Designing an antibody Fv against the SsaALP peptidase domain

The target is the peptidase C51 domain of the probable autolysin SsaALP from Staphylococcus aureus: TPTATTGSNGNASSFNHQNLYTAGQCTWYVFDRRAQAGSPISTYWSDAKYWAGNAANDGYQVNNTPSVGSIMQSTPGPYGHVAYVERVNGDGSILISEMNYTYGPYNMNYRTIPASEVSSYAFIH

The starting Fv, numbered sequentially along each chain (H: marks heavy, L: light, and target residues have no prefix): VH: QVQLVQSGAEVKKPGASVKVSCKASGYTSRYNNVNWMRQAPGQGLEWMGWISIYNGKTTYADKFQGRVTFTLDTSISTAYMELSRLRSDDTAVYYCARLVVDLSEDTYNIIWGQGTLVTVSS VL: DVVMTQSPLSLPVTLGQPASISCRSSQSVVQDYGVNELHWYLQKPGQSPQLLIYEASKRVSGVPDRFSGSGSGTDFTLKISRVEAEDVGVYYCMQIRHTPYTFGQGTKLEIK

Here is the predicted structure of the unmutated complex.
């Protein structure tokens, strides 16, 4: 159960929450995408690799099961990576949106994550 | 249903500037870069660069660096391309393009505007 | 700049027959995570280009399944299993791995 977002400030009308993540990076994109969906998160979770732990410390549910709107955390490279779950498909695969993965900084893309890989990732709800 | 609607054809003299607009309708994403391309009559396609909708960061192809400027007016969902010091070999159809994803309809595409003919004649 | 070379440049095809277009890049267009950053466009007469295939092999929703893309690295192919009248136009490959993004010269497909 997220404590930092206890249901009061996640809608579009509260969108003026400042995004202090580095522009063009995956963390910056996911922060903004969560705010647009009405499920804001902290701007202080640091590098992507720390997000699952920091989210848990802030009271967010973290597990290996995706939901629409959850954050997929993976650990490639020294900083990790985060993406936003746009859709959960009937076969257990998911569609994610992300930035600075396929096409470099400031460039968004979509990826389908096969069902066989989904349980290996952390999801922040 | 998402469309990019560009401004109308222009005729310019050498040395002038032209500003082409590209307005998104039916789509309000603020994440997808706007790419600009051109196509001289009877010729292939040439990429000019892109602009980030979020913060206005630009990348220009070296060939156009110093002559082209991309800008945005996010209040009206419109991107602009301005090309200065026009020459006769700048005669081309100019296109904008953006990534479009409609998750409710499971569509993924890159949509191009209808094109804007710019004719540079002396 | 990455040079994209298409062959053939002119492709007359009998209606109902297959067609194949090659695209070669002067450098690899595979990004760090294994994605081939190579797109195929069709520009029908008098129209804007339309995306057919993205990331070398993924078909845009609504594009008929007679279109397929394959290849990796520097060597890519677009195939049409049975050419229809509506397939006439100029086909372009485009790489988006390296700036400046570049297109092939185009392949003009015609019904003979």
């Amino acid at each position: 159960t997220p404590t930092a977002t206890t249901g009061s400030n996640g809608n579009a009308s509260s969108f003026n929450h400042q995004n202090l993540y580095t522009a063009g990076q995956c963390t910056w994109y996911v922060f903004d995408r969560r705010a647009q969906a009405g499920s804001p998160i902290s701007t202080y979770w640091s590098d992507a690799k720390y997000w699952a732990g920091n989210a848990a410390n802030d009271g967010y549910q973290v597990n290996n099961t995706p939901s629409v709107g959850s954050i997929m955390q993976s650990t490639p490279g020294p900083y990790g990576h985060v993406a936003y779950v746009e859709r959960v498909n009937g076969d257990g695969s998911i569609l994610i949106s992300e930035m600075n993965y396929t096409y470099g900084p400031y460039n968004m893309n979509y990826r389908t994550i096969p069902a066989s890989e989904v349980s290996s990732y952390a999801f922040i709800h | 249903q998402v469309q990019l609607v560009q401004s109308g054809a222009e005729v310019k003299k050498p040395g002038a500037s032209v500003k082409v607009s590209c307005k998104a309708s039916g789509y309000t994403s603020r994440y997808n870069n706007v790419n600009w391309m051109r196509q001289a009559p009877g010729q292939g396609l040439e990429w000019m660069g892109w602009i980030s909708i979020y913060n206005g960061k630009t990348t220009y192809a070296d060939k156009f660096q110093g002559r082209v400027t991309f800008t945005l007016d996010t209040s009206i969902s419109t991107a602009y391309m301005e090309l200065s010091r026009l020459r006769s070999d700048d005669t081309a159809v100019y296109y904008c393009a953006r990534l479009v994803v409609d998750l409710s309809e499971d569509t993924y595409n890159i949509i191009w505007g209808q094109g804007t003919l710019v004719t540079v004649s002396s | 700049d990455v040079v994209m070379t298409q062959s053939p440049l002119s492709l007359p095809v009998t209606l109902g027959q297959p067609a194949s277009i090659s695209c070669r890049s002067s450098q690899s267009v595979v990004q760090d995570y294994g994605v081939n950053e190579l797109h195929w466009y069709l520009q029908k007469p008098g129209q804007s280009p339309q995306l057919l295939i993205y990331e070398a092999s993924k078909r845009v929703s609504g594009v008929p399944d007679r279109f397929s893309g394959s290849g990796s690295g520097t060597d890519f192919t677009l195939k049409i299993s049975r050419v229809e009248a509506e397939d006439v136009g100029v086909y372009y490959c485009m790489q988006i791995r390296h700036t400046p993004y570049t297109f092939g010269q185009g392949t003009k497909l015609e019904i003979k």

Every structure and every effect on binding described here is a computational prediction, and none has been measured.

Q: Step 1 changes Y to R at position H:31 and N to W at position H:55. H:Y31 lies against target Y29, D32, R33, Q36 and M108, and H:N55 hydrogen-bonds to Y106. What happens?

A: The variant is predicted to bind far worse, and the start remains the running best. No reliable pose emerges, so contacts cannot explain the result, though removing such a well-connected tyrosine is a plausible cause.

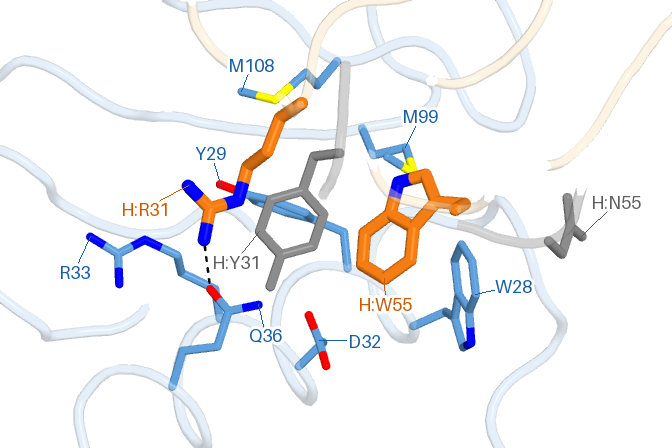
Y to R at position H:31 and N to W at position H:55, with old side chains gray, new ones orange, and target residues including Y29, D32 and M108 blue. Here and below, any dashes link polar atoms that lie close in one sampled model; a bond that most other predictions lack is treated as absent in the text.

Q: Step 2 combines N to W at position H:55, D to Q at position H:106 and H to I at position L:39. The old residues respectively bond to Y106, form a salt bridge with R87 and graze Y103. How does this fare?

A: The mutations are predicted to be tolerated, but are not kept. H:W55 reaches A23, W28, M99 and Y106, while H:Q106 touches R87 and bonds to N89. Since tryptophan fits here, suspicion for step 1 falls on H:R31.

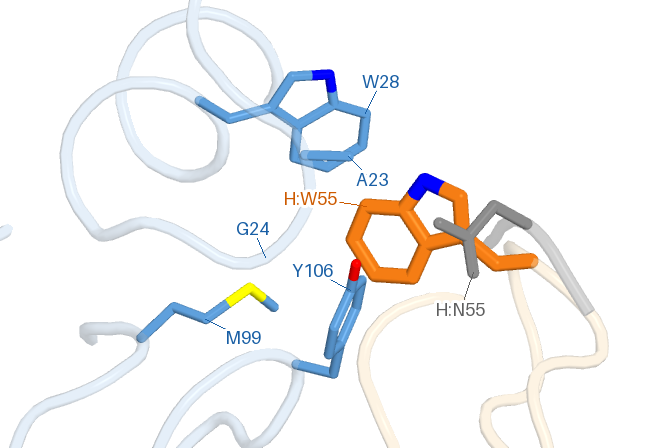
N to W at position H:55, with target A23, W28, M99 and Y106.

Q: Step 3 changes L to E at position H:103, which rests on E86, and E to Y at position L:37, which rests on T102 and Y103. Better or worse?

A: It is predicted to bind far better and becomes the running best. H:E103 lies along L95 and Y110, despite the like charge of nearby E86, and L:Y37 bonds to the backbone of target Y101 and G104. The pose shifts, pairing the backbones of H:N32 and Y106. This new seating may explain the gain, but neither mutation can be credited alone.

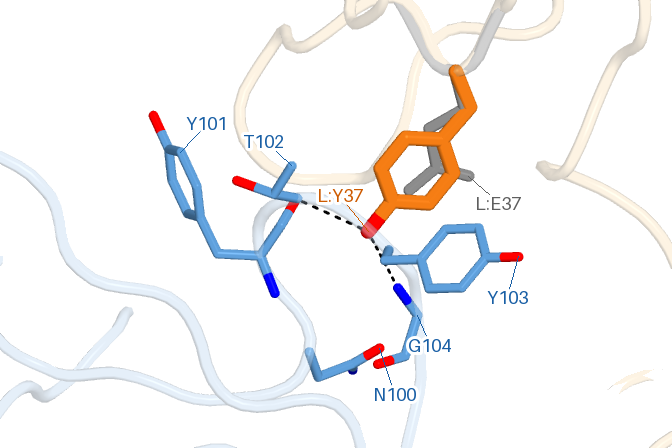
E to Y at position L:37, with target N100 through G104 and the old binder laid onto the new pose.

Q: H:Y54 leans on W28, and L:I96 on Y103. What comes of step 4, with Y to H at position H:54 and I to R at position L:96?

A: The pair is predicted to be very damaging and is dropped. H:H54 touches F15, W28 and Y106, and L:R96 bonds to the backbone of T102 and Y103, but H:N33 loses its bond to P105. The new bonds may not repay the cost of confining a long, charged side chain.

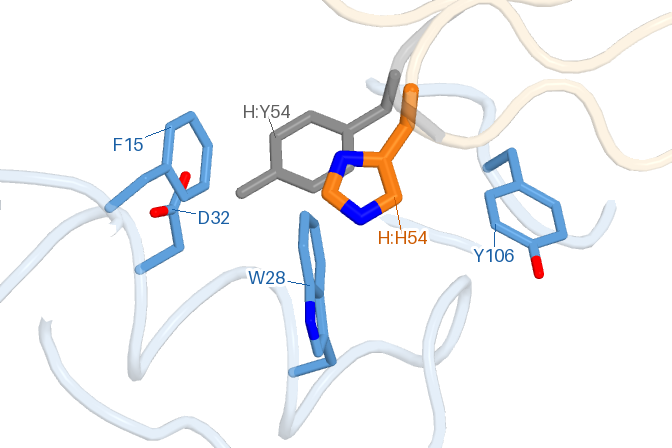
Y to H at position H:54, with target F15, W28 and Y106.

Q: Step 5 makes V to P at position H:101, Q to N at position L:31 and Y to E at position L:37. The valine touches N109 and Y110, and both light-chain residues bond to the backbone of target Y101. What follows?

A: Predicted binding is slightly better, giving a new running best. H:P101 meets M108 and Y110, L:N31 keeps the backbone bond, and L:E37 bonds to T102 and the Y103 backbone. Tyrosine at L:37 thus seems unnecessary for holding the gain of step 3.

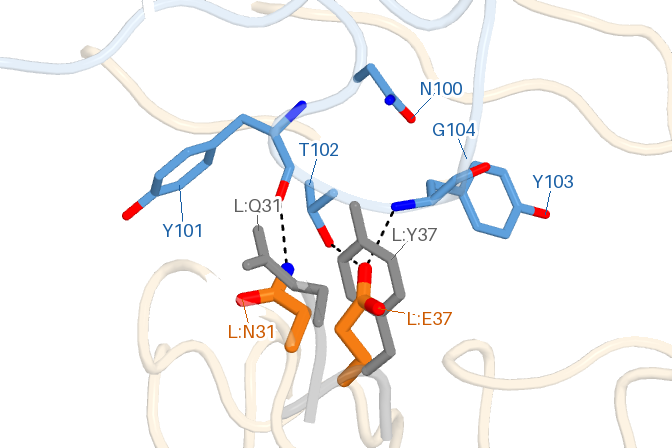
Y to E at position L:37 and Q to N at position L:31, with target N100 through G104.

Q: Step 6 tries N to D at position H:55, a hydrogen-bond partner of Y106, and Y to V at position H:108, which touches T102. Does it matter?

A: Predicted binding hardly moves, and the running best stays. Aspartate, close to asparagine in shape, preserves the Y106 bond, while H:V108 finds Y103, perhaps an even trade.

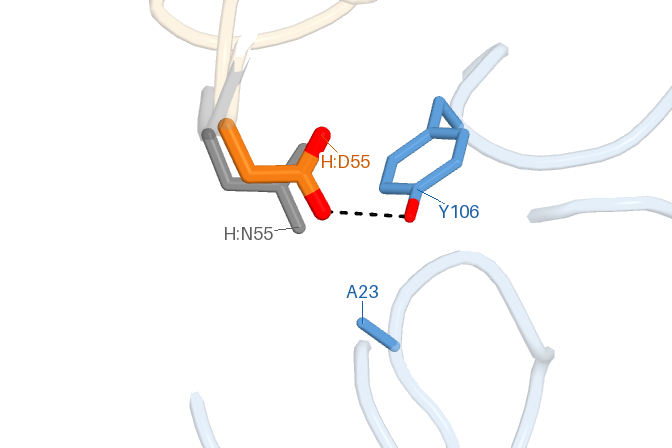
N to D at position H:55, with target A23 and Y106.

Q: Step 7 brings S to A at position H:52, E to D at position H:103 and I to R at position L:96. The serine touches Y106, the glutamate L95 and Y110, and the isoleucine Y103. What do you expect?

A: This variant is predicted to bind far worse and is set aside. H:D103 gains a salt bridge with R87 and L:R96 bonds to N107, but H:N32 loses its hold on Y106 through M108. Arginine at L:96, shared with step 4, is the natural suspect.

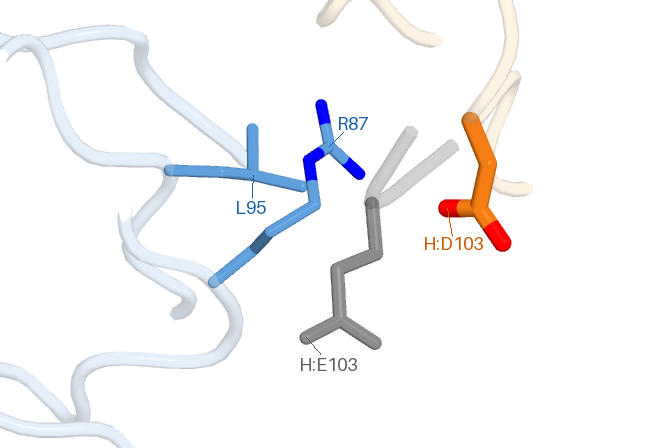
E to D at position H:103, with target R87 and L95 and the old binder laid onto the new pose.

Q: H:N32 touches N107 and bonds to the backbone of Y106 and M108, while L:Y101 bonds to the Y103 backbone. What does step 8 do, with N to I at position H:32 and Y to V at position L:101?

A: It is predicted to be severely damaging and is not kept. H:I32 retains only the backbone pairing with Y106, and L:V101 makes no lasting contact. Neither new side chain can hydrogen-bond, which probably matters against exposed backbone.

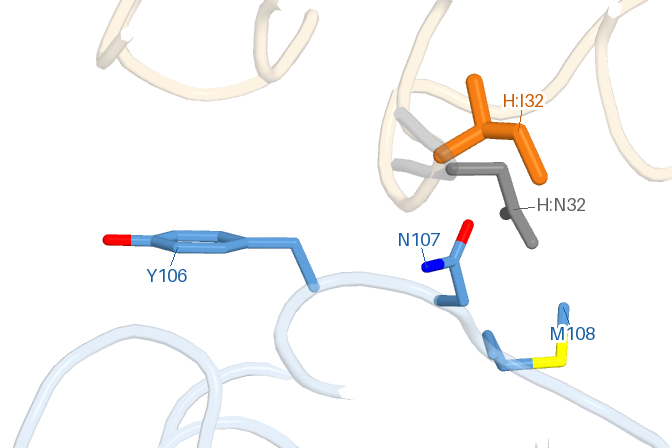
N to I at position H:32, with target Y106, N107 and M108.

Q: Step 9 replaces the same two backbone partners, with N to W at position H:32 and Y to F at position L:101, and adds K to Y at position H:57, which lies on Y106. How do aromatic rings fare?

A: Predicted binding is far worse, so the running best stands. H:W32 keeps only the backbone pairing, H:Y57 just brushes Y106, and L:F101, lacking the hydroxyl, loses steady contact. The same polar bonds vanish as in step 8, though their separate worth is unknown.

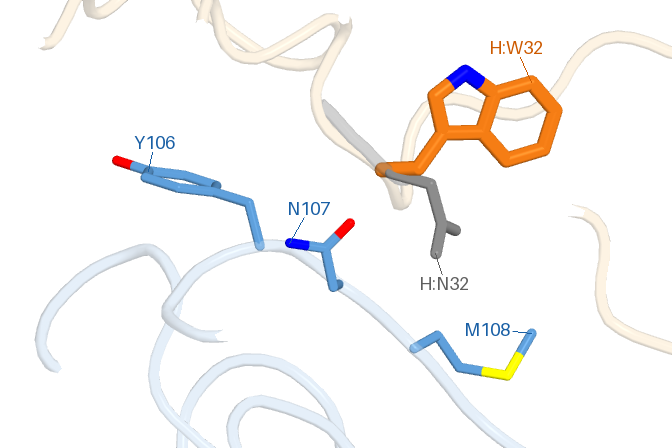
N to W at position H:32, with target Y106, N107 and M108.

Q: Step 10 makes N to F at position H:55, P to L at position H:101 and E to Y at position L:55. The asparagine bonds to Y106, the proline touches M108 and Y110, and the glutamate skims target Y101 and T102. What results?

A: The trio is predicted to bind much worse and is discarded. H:F55 reaches A23, W28 and M99, H:L101 adds N109, and L:Y55 bonds to T102, yet H:N32 loses its backbone bonds. The added bulk may push that loop out of register.

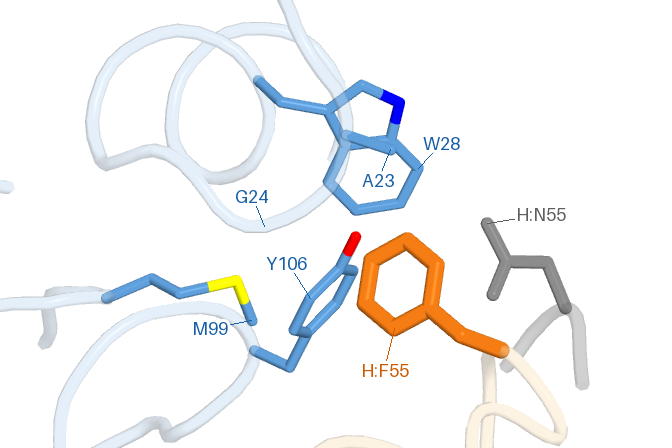
N to F at position H:55, with target A23, W28, M99 and Y106.

Q: Step 11 tests S to A at position H:52, D to Y at position H:102 and I to G at position L:96. These residues touch Y106, faintly Y110, and Y103, respectively. What is the effect?

A: The set is predicted to be tolerated, without displacing the running best. H:A52 still meets Y106, H:Y102 stays peripheral, and L:G96 loses steady contact. The isoleucine's packing appears dispensable, so any harm from arginine there likely comes from what it adds.

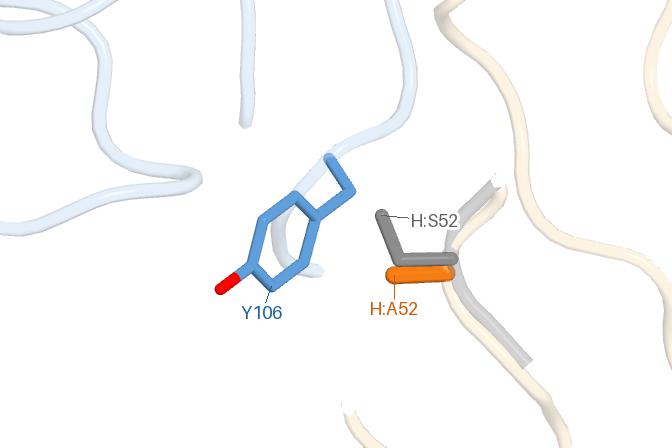
S to A at position H:52, with target Y106.

Q: H:R30 forms a salt bridge with D32, H:N55 bonds to Y106, and H:D106 bonds to T112. What about step 12, with R to K at position H:30, N to D at position H:55 and D to A at position H:106?

A: Together they are predicted to be slightly advantageous, and all enter the running best. H:K30 only grazes Q36, H:D55 keeps the Y106 bond, and H:A106 rests on R111. The contacts do not explain the gain, but the salt bridge seems expendable.

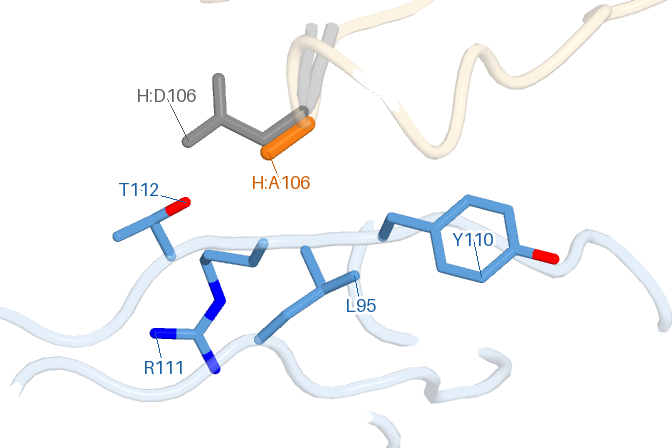
D to A at position H:106, with target Y110, R111 and T112.

Q: Step 13 changes Y to F at position H:54, Y to H at position H:108 and I to M at position H:110. The first touches W28 and Y106, the second T102, and the third Y103. Which way does it go?

A: Predicted binding is about level, and nothing is carried forward. H:F54 keeps W28, H:H108 bonds to Y103, and H:M110 still covers Y103. The hydroxyl at H:54 probably contributes little.

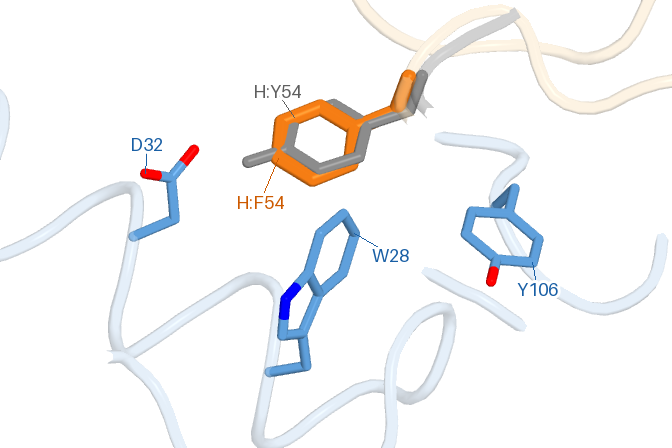
Y to F at position H:54, with target W28, D32 and Y106.

Q: Step 14 pairs N to V at position H:35, which touches Y103, with P to V at position H:101, which touches Y110. What do two valines do?

A: They are predicted to be mildly damaging and are left behind. H:V35 keeps Y103 and H:V101 spreads over M108, N109 and Y110, but L:E37 loses its bond to the Y103 backbone. Proline's rigidity may help shape the loop, although either mutation could be responsible.

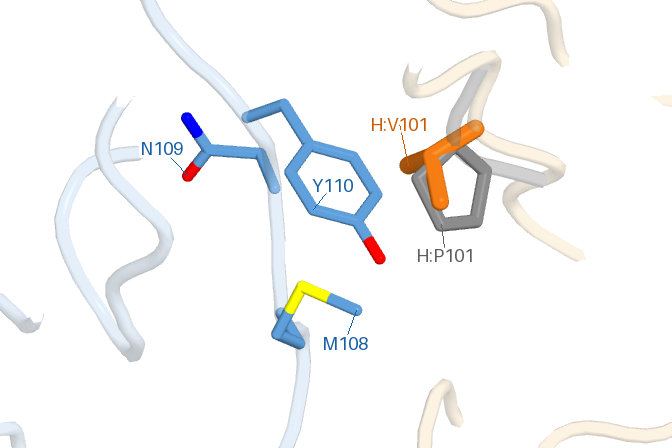
P to V at position H:101, with target M108, N109 and Y110.

Q: Step 15 makes Y to L at position H:31, A to I at position H:106 and Y to M at position H:108. H:Y31 now sits among W28, Y29, M99 and M108, while H:A106 touches R111 and H:Y108 touches T102. Your guess?

A: The design is predicted to bind worse and is not adopted. H:I106 finds L95 and T112, and H:M108 finds Y103 and N109, but H:L31 has no stable partner. As in step 1, losing the ring at H:31 is the likeliest cost.

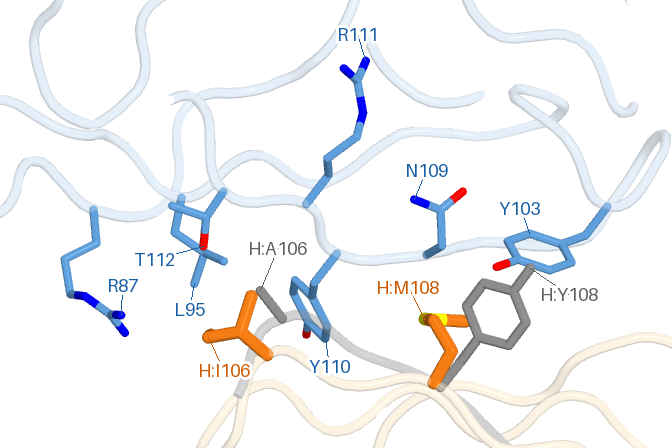
A to I at position H:106 and Y to M at position H:108, with target L95, Y103, N109 and T112.

Q: Step 16 applies S to A at position H:52, beside Y106, and E to D at position H:103, beside L95 and Y110. How do these behave without the arginine of step 7?

A: They are predicted to be tolerated, leaving the running best unchanged. H:A52 keeps Y106, and H:D103 keeps Y110. This further implicates L:R96 in step 7, although the background has since changed.

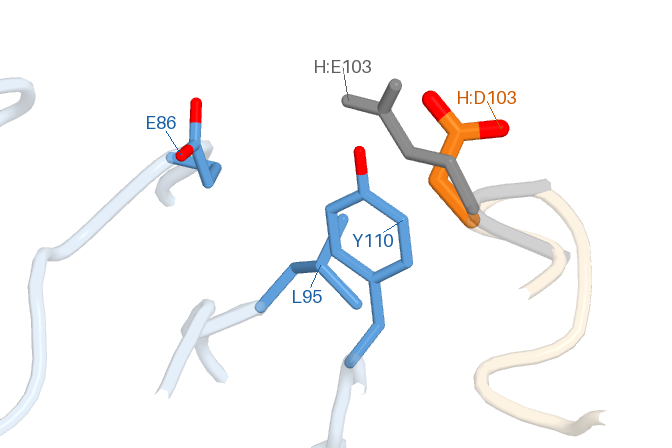
E to D at position H:103, with target E86, L95 and Y110.

Q: Step 17 introduces D to W at position H:55, which bonds to Y106, and P to W at position H:101, which rests on Y110. What do two tryptophans do?

A: The variant is predicted to bind far worse and is dropped. H:W55 makes the contacts seen in step 2 and H:W101 reaches L95 and Y110, but H:N32 and H:N33 lose bonds to the backbone of Y106 and P105. Because H:W55 was tolerated earlier, bulk at H:101 is the stronger suspect, consistent with step 10.

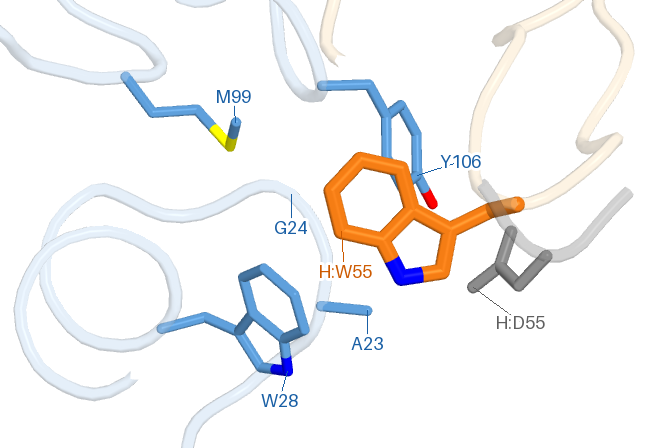
D to W at position H:55, with target A23, W28, M99 and Y106.

The overall best is the design from step 12, predicted to bind far better than the start. It carries H:K30, H:D55, H:P101, H:E103, H:A106 and L:N31: VH: QVQLVQSGAEVKKPGASVKVSCKASGYTSKYNNVNWMRQAPGQGLEWMGWISIYDGKTTYADKFQGRVTFTLDTSISTAYMELSRLRSDDTAVYYCARLVPDESEATYNIIWGQGTLVTVSS VL: DVVMTQSPLSLPVTLGQPASISCRSSQSVVNDYGVNELHWYLQKPGQSPQLLIYEASKRVSGVPDRFSGSGSGTDFTLKISRVEAEDVGVYYCMQIRHTPYTFGQGTKLEIK

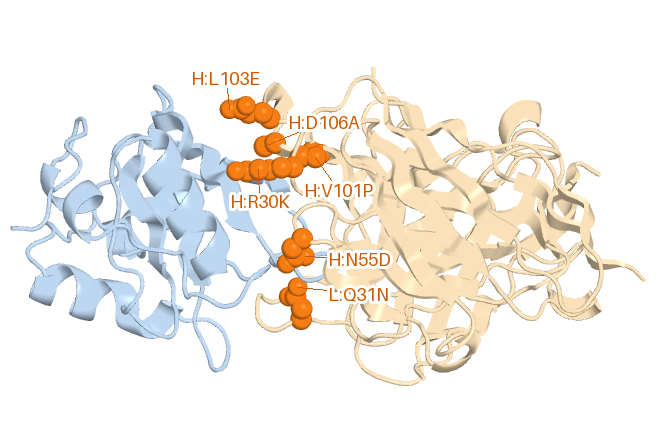
The final complex, with the target pale blue, the binder pale orange, and side chains that differ from the start as orange spheres.

For this target, the predictions favor a binder that follows the backbone from Y101 to M108 while covering the nearby aromatic rings. That means tyrosine at H:31 against W28, Y29, M99 and M108, and hydrogen-bonding residues at H:N32, H:N33, L:N31, L:E37 and L:Y101. They also favor a compact residue such as proline at H:101, an acidic one at H:103 beside Y110, an aromatic ring at H:54 on W28, and aspartate or asparagine at H:55 beside Y106. These preferences are inferred from mutations made in groups.

Positions H:52, H:102, H:106 and H:108 appear more forgiving. The predictions disfavor arginine at L:96, bulky residues at H:101, loss of the H:31 ring, and nonpolar replacements at H:32 and L:101 together. Extra packing or a new salt bridge is not predicted to compensate when H:N32 loses its bonds to the target backbone.